Side-chain replacements in a minibinder against a bacterial cytotoxic translational repressor

The starting design is a 90-residue helical minibinder that rests its second and third helices against a bacterial cytotoxic translational repressor. All structures and outcomes described here are computed predictions, and none has been checked by experiment.

Target sequence: MKILIIERTDKFKIEYKKLPENIKKAFKIQFTKFIDHPYAEFHPSLRVKRIQGTTNVFEMTITMGIRMTWQYIEDGILLRNIGKHDKALNNP

Starting binder sequence: SVAAVKKKVKKKLKKTVDKLLKQANGLKSKANQALLKQLLKQQLDLFTKAIDKFSDPKMSDAQQEAKVIDIYEDGVAKVNIIFKVIKMLE

Predicted starting complex, target first:
Amino acid sequence: MKILIIERTDKFKIEYKKLPENIKKAFKIQFTKFIDHPYAEFHPSLRVKRIQGTTNVFEMTITMGIRMTWQYIEDGILLRNIGKHDKALNNP
Amino acid sequence: SVAAVKKKVKKKLKKTVDKLLKQANGLKSKANQALLKQLLKQQLDLFTKAIDKFSDPKMSDAQQEAKVIDIYEDGVAKVNIIFKVIKMLE
């Protein structure tokens, strides 16, 4: 599926805004690797996993301590949550 | 020819990226401008090399031309979404 639409939850918008600038930079770099997906396998550094207990919510690695959660939507993705590993997994 | 199609789409891709590089100067943050320009240049290089290296002797010339066009279209889509996301996050 080509990514044509990128949506963000209000939660993602709020949490992203709070992130330090170095983490925001890491997100932008990791996201460019992520958008290769419809053309190639996920880059290993992303460590993409489906979140247990969900049907269609996935996680990817931004840094060792920071994760982002997302789901597929029609013609794109919805960015759901970004933050510390435990916090992102408790509320994906 | 396959070579002619490669030359044409590489030129189109470079024009697309050059336009986005100029538009990057309009971003609010110098750090975002620099990062976006770095990412766009990396993608241009990667897709230019992918187009140059593509060869499949099992395909007809028409099939190879279509594949080269697909690589080009993927490159255009990718650079546009990178730009959109970085601007969206500003």

The binder's third helix supplies most of the interface. Its Ile81, Ile82, Val85, Met88 and Leu89 cover a largely hydrophobic target surface that includes Ile6 on a strand and the helical residues Tyr16, Phe27, Phe31 and Ile35, while binder Lys78 forms a salt bridge with target Asp36. From the second helix, Asn32 hydrogen-bonds to target Lys28, and binder Leu35 and Leu39 lie along the same target helix. Each mutant is made from, and compared with, the best design so far, called the incumbent.

I81F replaces a binder isoleucine that lies against target Ile6 and Ile35. Predicted binding is greatly reduced, and the starting design stays. The mutant cannot be placed reliably on the target, possibly because a rigid ring fits poorly between these aliphatic side chains.

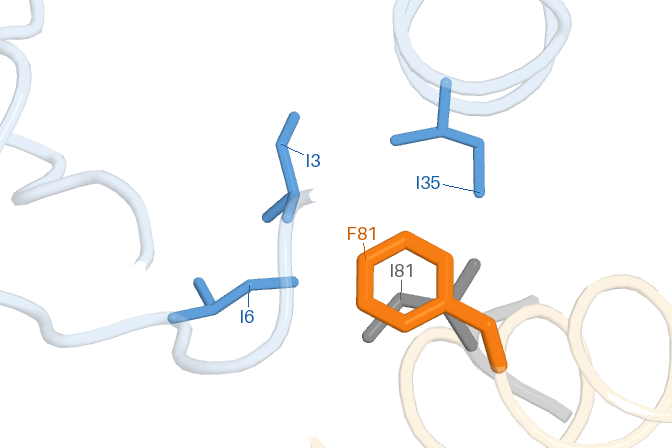
I81F is shown with the old side chain in gray, the new one in orange, and target Ile3, Ile6 and Ile35 in blue. Throughout, dashed lines are the polar contacts of just the one model drawn; the text follows the consensus of the predictions, so the two can differ.

V85L lengthens a binder side chain that touches target Phe31. Predicted binding is improved, and this mutant becomes the incumbent. The leucine keeps that contact and also reaches target Ile6 and Phe27, so the extra carbon probably fills the hydrophobic patch more completely. Elsewhere, binder Lys84 gains a hydrogen bond to the backbone of target Leu4, and binder Ala77 meets target Lys2.

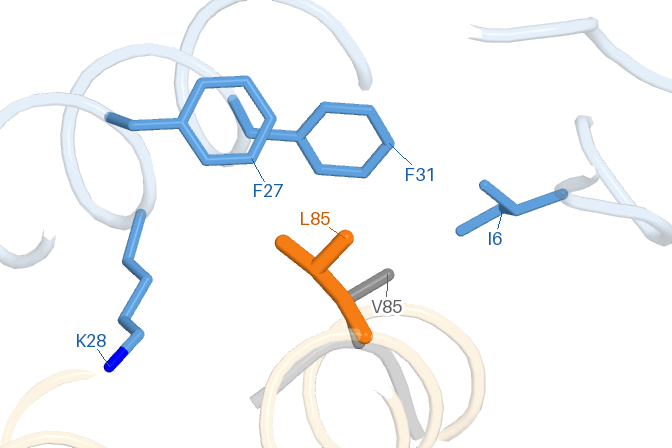
V85L is shown with target Ile6, Phe27, Lys28 and Phe31.

L85M exchanges that leucine, with its contacts to target Ile6, Phe27 and Phe31, for a more flexible chain. Predicted binding is essentially unchanged, and leucine is retained. Methionine lies against target Lys28 and Phe31, which suggests that nonpolar chains of about this size can occupy the site in more than one way.

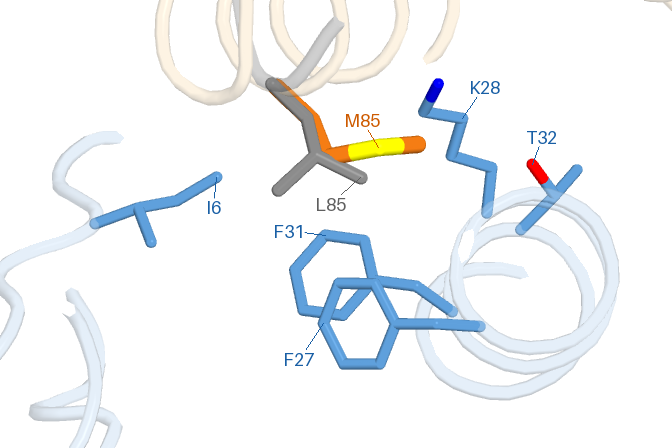
L85M appears beside target Ile6, Phe27, Lys28, Phe31 and Thr32.

E73Q/K84Y/L89S alters a glutamate that grazes target Lys2, the lysine bonded to the backbone of target Leu4, and a leucine seated against target Tyr16, Phe27 and Lys28. Predicted binding is sharply reduced, and no dependable complex emerges. Losing the leucine's hydrophobic surface is a plausible cause, although the three effects cannot be separated.

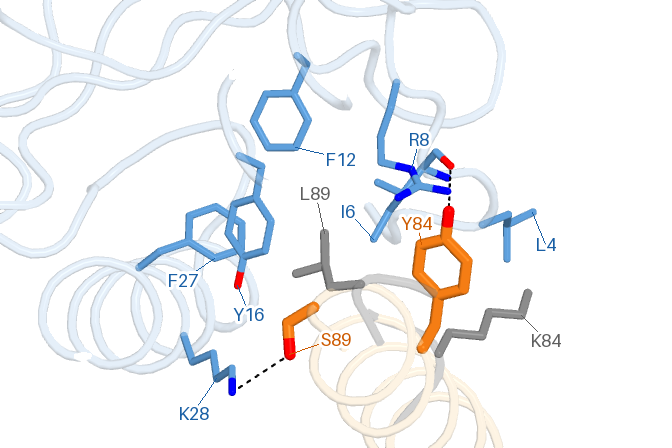
K84Y and L89S are shown with target residues including Leu4, Tyr16, Phe27 and Lys28.

L89F puts an aromatic ring where the binder's leucine meets target Tyr16, Phe27 and Lys28. The result is a large reduction in predicted binding. The ring keeps those neighbors and adds target Arg8, Phe12, Phe31 and Leu79, so its own contacts do not explain the loss. Distant contacts with target Lys2 and Thr32 disappear, however, hinting that the larger group shifts the binder.

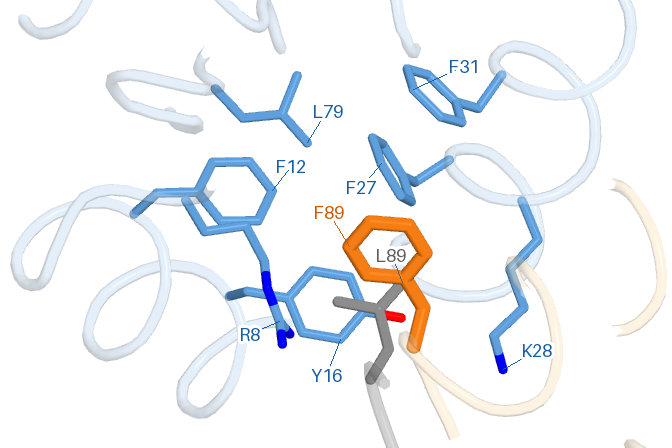
L89F is drawn among target Arg8, Phe12, Tyr16, Phe27, Lys28, Phe31 and Leu79.

E73H/L89E changes the same leucine together with the glutamate at the edge of target Lys2. Predicted binding is much reduced. Binder His73 finds no lasting partner, while Glu89 hydrogen-bonds to target Tyr16 and pairs with target Lys28 but sits near the like charge of target Glu21. These polar bonds may not repay the repulsion and the cost of drawing a charge out of water.

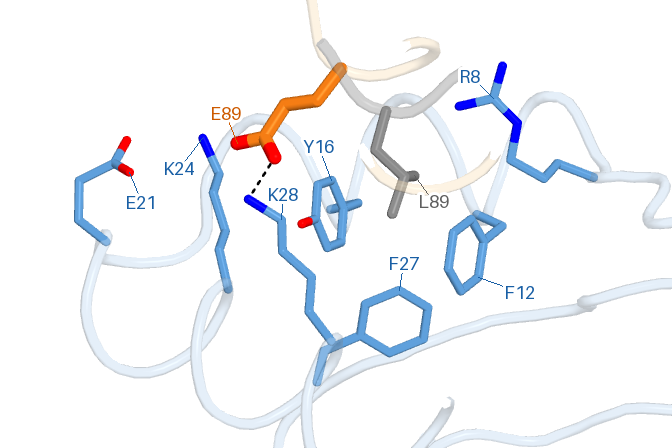
L89E is shown with target residues including Tyr16, Glu21, Phe27 and Lys28.

I81W replaces an isoleucine that, in the incumbent, touches target Ile3, Leu4, Ile6 and Ile35. Predicted binding is severely reduced, and the binder's placement becomes uncertain. As with phenylalanine, a broad ring probably has the wrong shape for this aliphatic cluster.

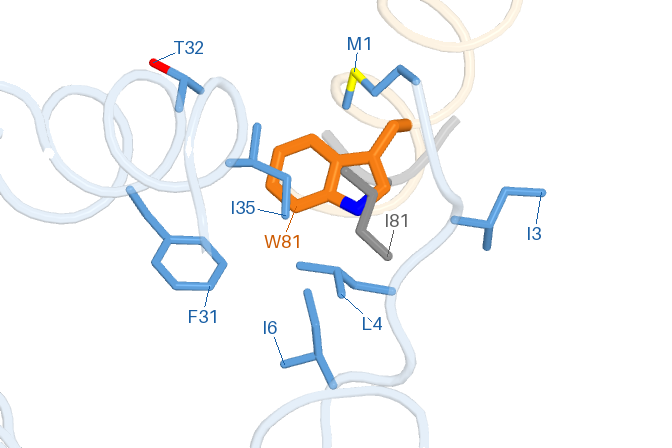
I81W appears with target residues including Ile3, Leu4, Ile6 and Ile35.

I81R brings a long, charged side chain to the same cluster. Here too, predicted binding is greatly reduced. The arginine touches target Ile35 and hydrogen-bonds to its backbone but leaves target Ile3, Leu4 and Ile6, apparently a poor trade for the isoleucine's nonpolar fit.

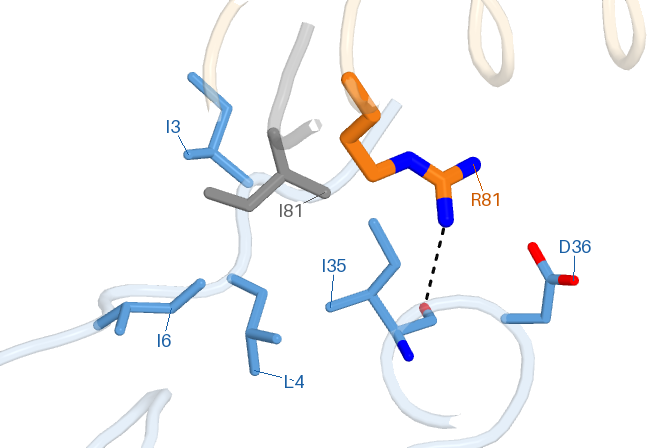
I81R is shown with target Ile3, Leu4, Ile6, Ile35 and Asp36.

N32D/D74N changes an asparagine hydrogen-bonded to target Lys28 and an aspartate salt-bridged to target Lys2. Predicted binding is improved, and both replacements join V85L in the incumbent. Binder Asp32 now forms a salt bridge with target Lys28, while binder Asn74 hydrogen-bonds to target Lys2 and rests against target Tyr39. A charge pair may be worth more at the first lysine than at the second, but neither replacement is tested alone.

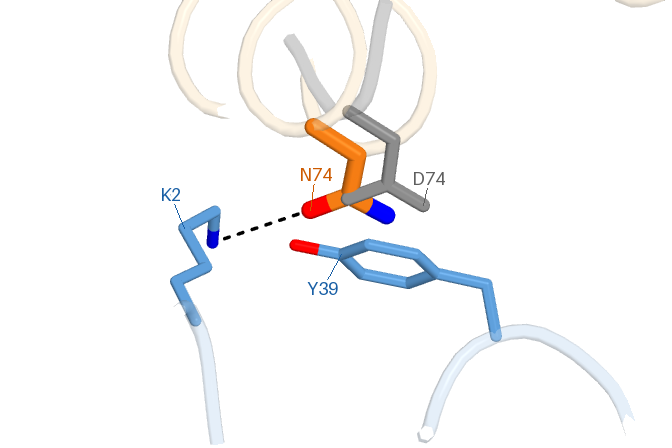
D74N is drawn with target Lys2 and Tyr39.

E73L/K78Y/M88H involves the glutamate near target Lys2, a lysine that contacts target Ile35 and Asp36, and a methionine lying across target Ile6, Glu7 and Arg8. Predicted binding is strongly reduced. With no trustworthy arrangement of the complex, the loss cannot be traced to any one replacement.

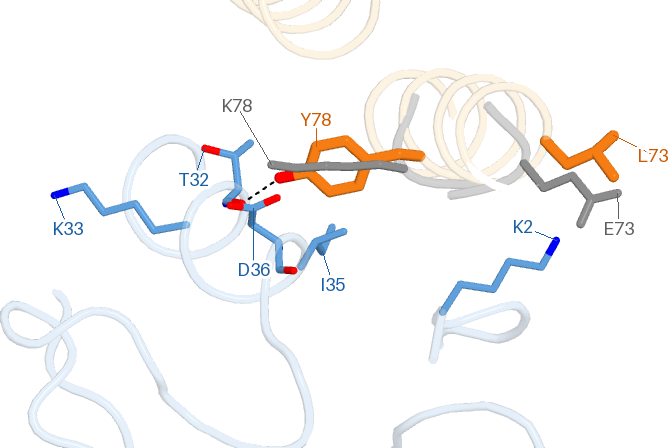
K78Y and E73L are shown with target Lys2, Thr32, Lys33, Ile35 and Asp36.

L89A shortens the binder leucine next to target Tyr16, Phe27 and Lys28. Predicted binding is reduced by a wide margin. Alanine still touches those residues, but binder Leu85 loses target Ile6 and binder Ile82 loses target Thr32. A methyl group probably underfills the site; taken with L89F, this points to a narrow preference for leucine's size.

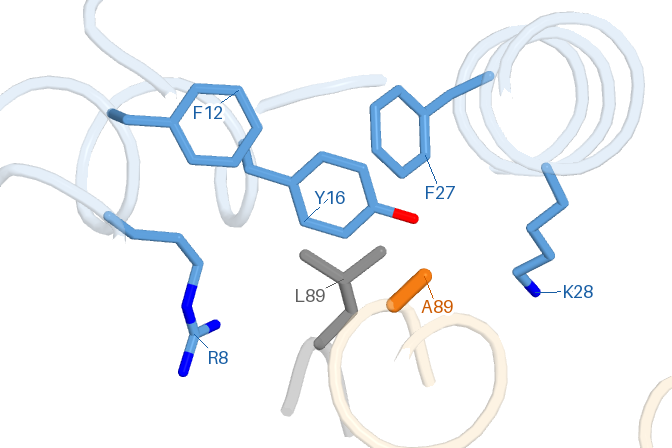
L89A appears beside target Arg8, Phe12, Tyr16, Phe27 and Lys28.

D32P/A77E/K78G replaces the binder's salt-bridge partners for target Lys28 and Asp36, along with the alanine against target Lys2. A large reduction in predicted binding follows, and the complex is poorly defined. Proline and glycine both tend to destabilize helices, which may matter alongside any lost contacts.

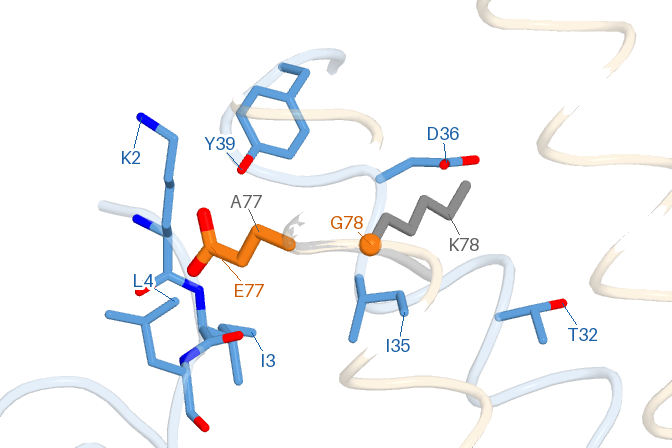
K78G and A77E are shown with the mutant laid onto the earlier design's pose, near target residues including Lys2, Ile35 and Asp36.

L85Q places an amide where the binder's leucine contacts target Ile6, Phe27 and Phe31. Predicted binding is greatly reduced, with no reliable placement on the target. Because the similarly sized methionine is tolerated, polarity is the likely problem.

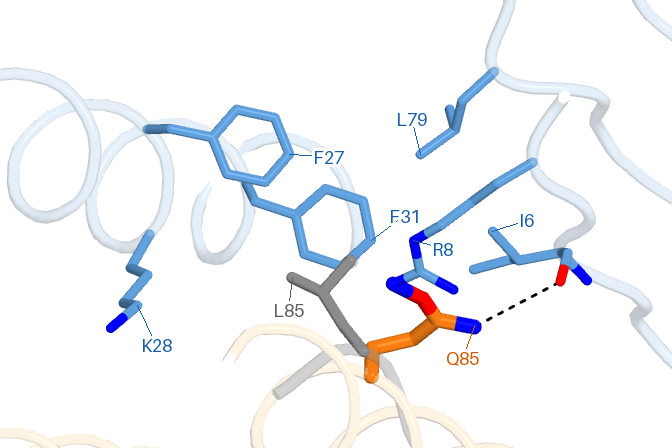
L85Q is drawn with target residues including Ile6, Phe27 and Phe31.

I81Y/I82N/M88A changes the isoleucine now against target Ile3, Ile5, Ile6 and Ile35, its neighbor against target Thr32 and Ile35, and the methionine spanning target Ile6 to Arg8. Predicted binding is sharply reduced, and the binder sits differently. Its Tyr81 touches target Ile6 and hydrogen-bonds to that backbone, but binder Asn82 has no stable contact and Ala88 only brushes target Arg8. Too much hydrophobic fit is probably lost to hold the original orientation.

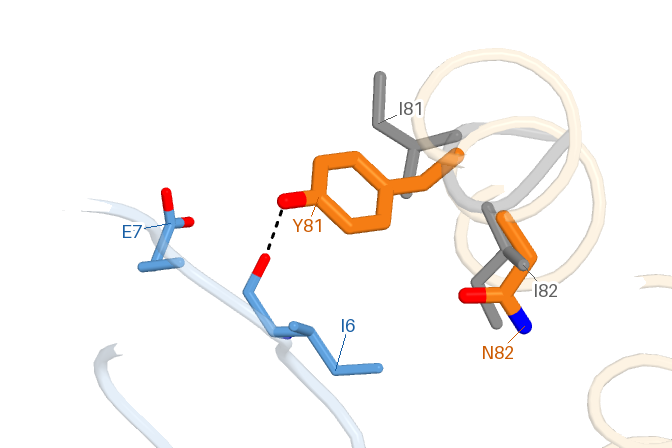
I81Y and I82N are shown near target Ile6 and Glu7, with the old binder laid onto the new pose.

K78T/K84Y replaces two binder lysines, the first paired with target Asp36 and touching target Ile35, the second bonded to the backbone of target Leu4. Predicted binding is much reduced. The threonine keeps only target Ile35, and the tyrosine leans on target Ile6. Both polar links are gone, though this mutant alone cannot show which change matters.

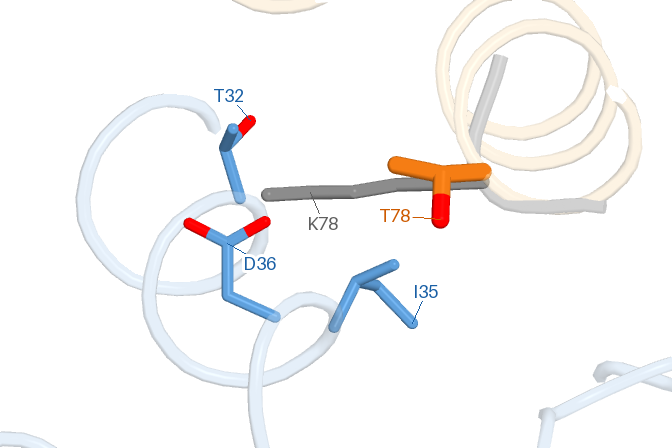
K78T is shown with target Thr32, Ile35 and Asp36.

K78A changes only the lysine beside target Ile35 and Asp36. Predicted binding is improved, giving a new incumbent. Alanine still touches target Ile35, while binder Gln43 now meets target Thr32 and hydrogen-bonds to target Asp36. The small, helix-favoring residue may let the second helix engage more closely. The salt bridge thus appears dispensable, and the preceding loss more likely reflects K84Y or threonine's poorer fit in a helix.

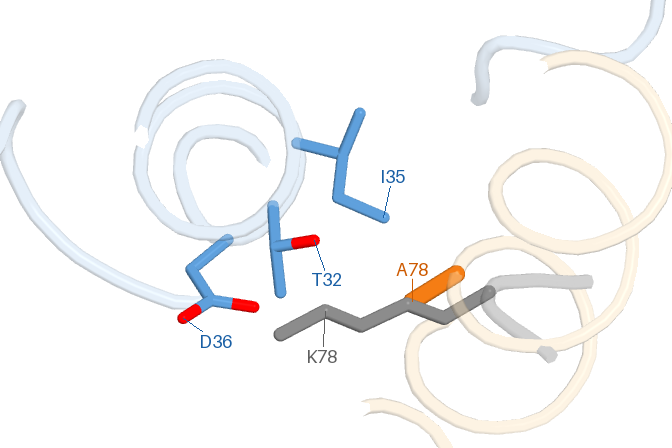
K78A is shown with target Thr32, Ile35 and Asp36.

A77W/M88W puts tryptophans in place of the alanine at target Lys2 and the methionine over target Ile6, Glu7 and Arg8. Predicted binding is strongly reduced. Binder Trp77 adds target Ile3 and Ile35, and binder Trp88 adds target Leu79, but binder Ile81 loses target Ile3 and Ile5. The rings may make their contacts at the expense of the existing fit.

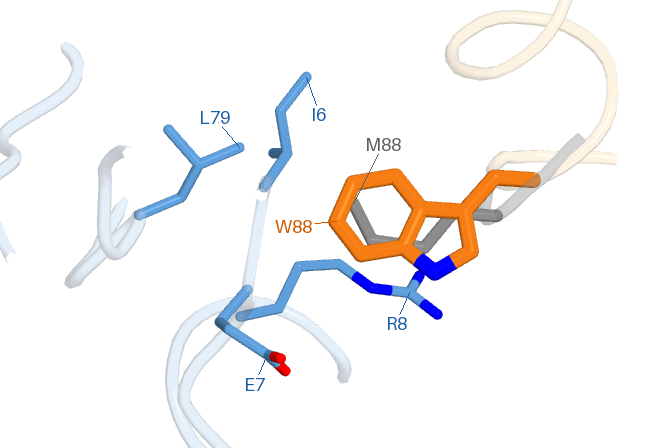
M88W appears with target Ile6, Glu7, Arg8 and Leu79.

Q43Y/D70Y/L85S alters the glutamine at target Thr32 and Asp36, an aspartate salt-bridged to target Lys2, and the leucine on target Ile6, Phe27 and Phe31. Predicted binding is severely reduced, and no well-defined complex results. The serine is a reasonable suspect, given L85Q, but either tyrosine could contribute.

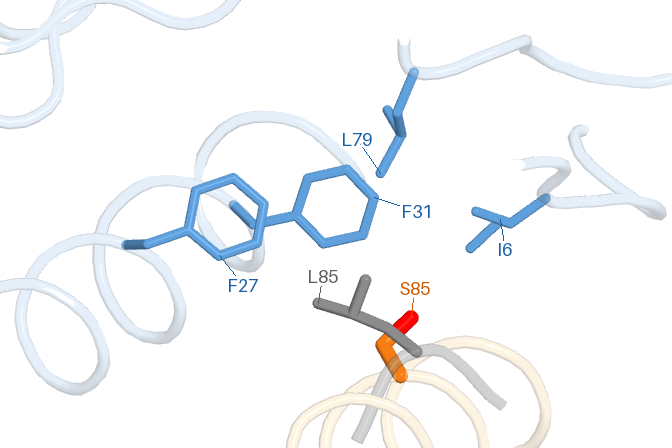
L85S is drawn with target Ile6, Phe27, Phe31 and Leu79.

L21I/F47Y/D70G changes a first-helix leucine with no lasting target contact, a phenylalanine that just reaches target Asp36, and the aspartate paired with target Lys2. Predicted binding is improved, and all three replacements are kept. Binder Tyr47 rests against target Asp36 and hydrogen-bonds to it, whereas binder Ile21 and Gly70 have no consistent target partner. The added hydroxyl is a plausible explanation, although its effect is not isolated.

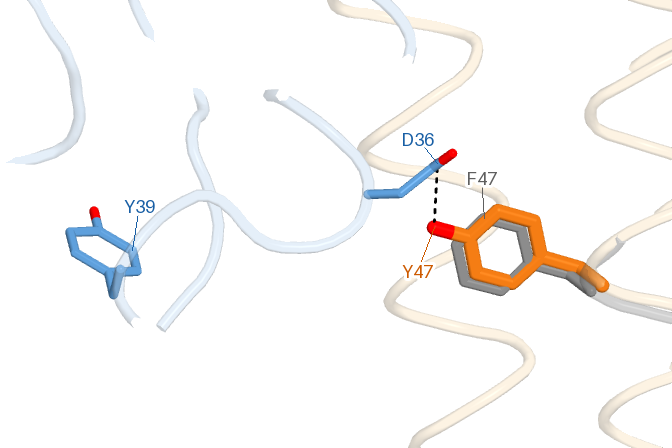
F47Y is shown with target Asp36 and Tyr39.

The best design of the series carries L21I/N32D/F47Y/D70G/D74N/K78A/V85L. Its predicted binding is greatly improved over the start, and its interface is modelled with confidence.

Final binder sequence: SVAAVKKKVKKKLKKTVDKLIKQANGLKSKADQALLKQLLKQQLDLYTKAIDKFSDPKMSDAQQEAKVIGIYENGVAAVNIIFKLIKMLE

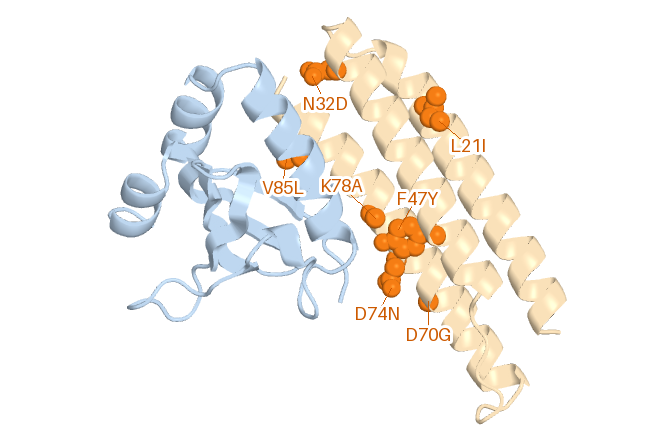
The whole final complex is shown with the target in pale blue, the binder in pale orange, and side chains that differ from the start as orange spheres.

Against this target, the predictions favor a helical face of medium-sized nonpolar side chains, carried by binder positions 81, 85 and 89. Position 81 prefers isoleucine to aromatic rings or arginine in the aliphatic cluster around target Ile6 and Ile35. Position 85, over target Phe31, does best with leucine or methionine, less well with valine and poorly with glutamine. Position 89, beside target Tyr16 and Phe27, prefers leucine to both alanine and phenylalanine. Binder Ile82 and Met88 extend this face, and Lys84 bonds to the target backbone; all three seem worth keeping, though they are changed only in combinations.

Around that core, the favored designs offer target Lys28 an aspartate at binder position 32, keep an alanine at 78, and meet target Asp36 with neutral hydrogen-bond donors at 43 and 47, although support for the replacements at 32 and 47 comes only from combined mutants. The predictions argue against polar or charged groups in the core, against enlarging it with aromatic rings even when they touch more of the target, and, more tentatively, against helix-breaking residues within the contact surface.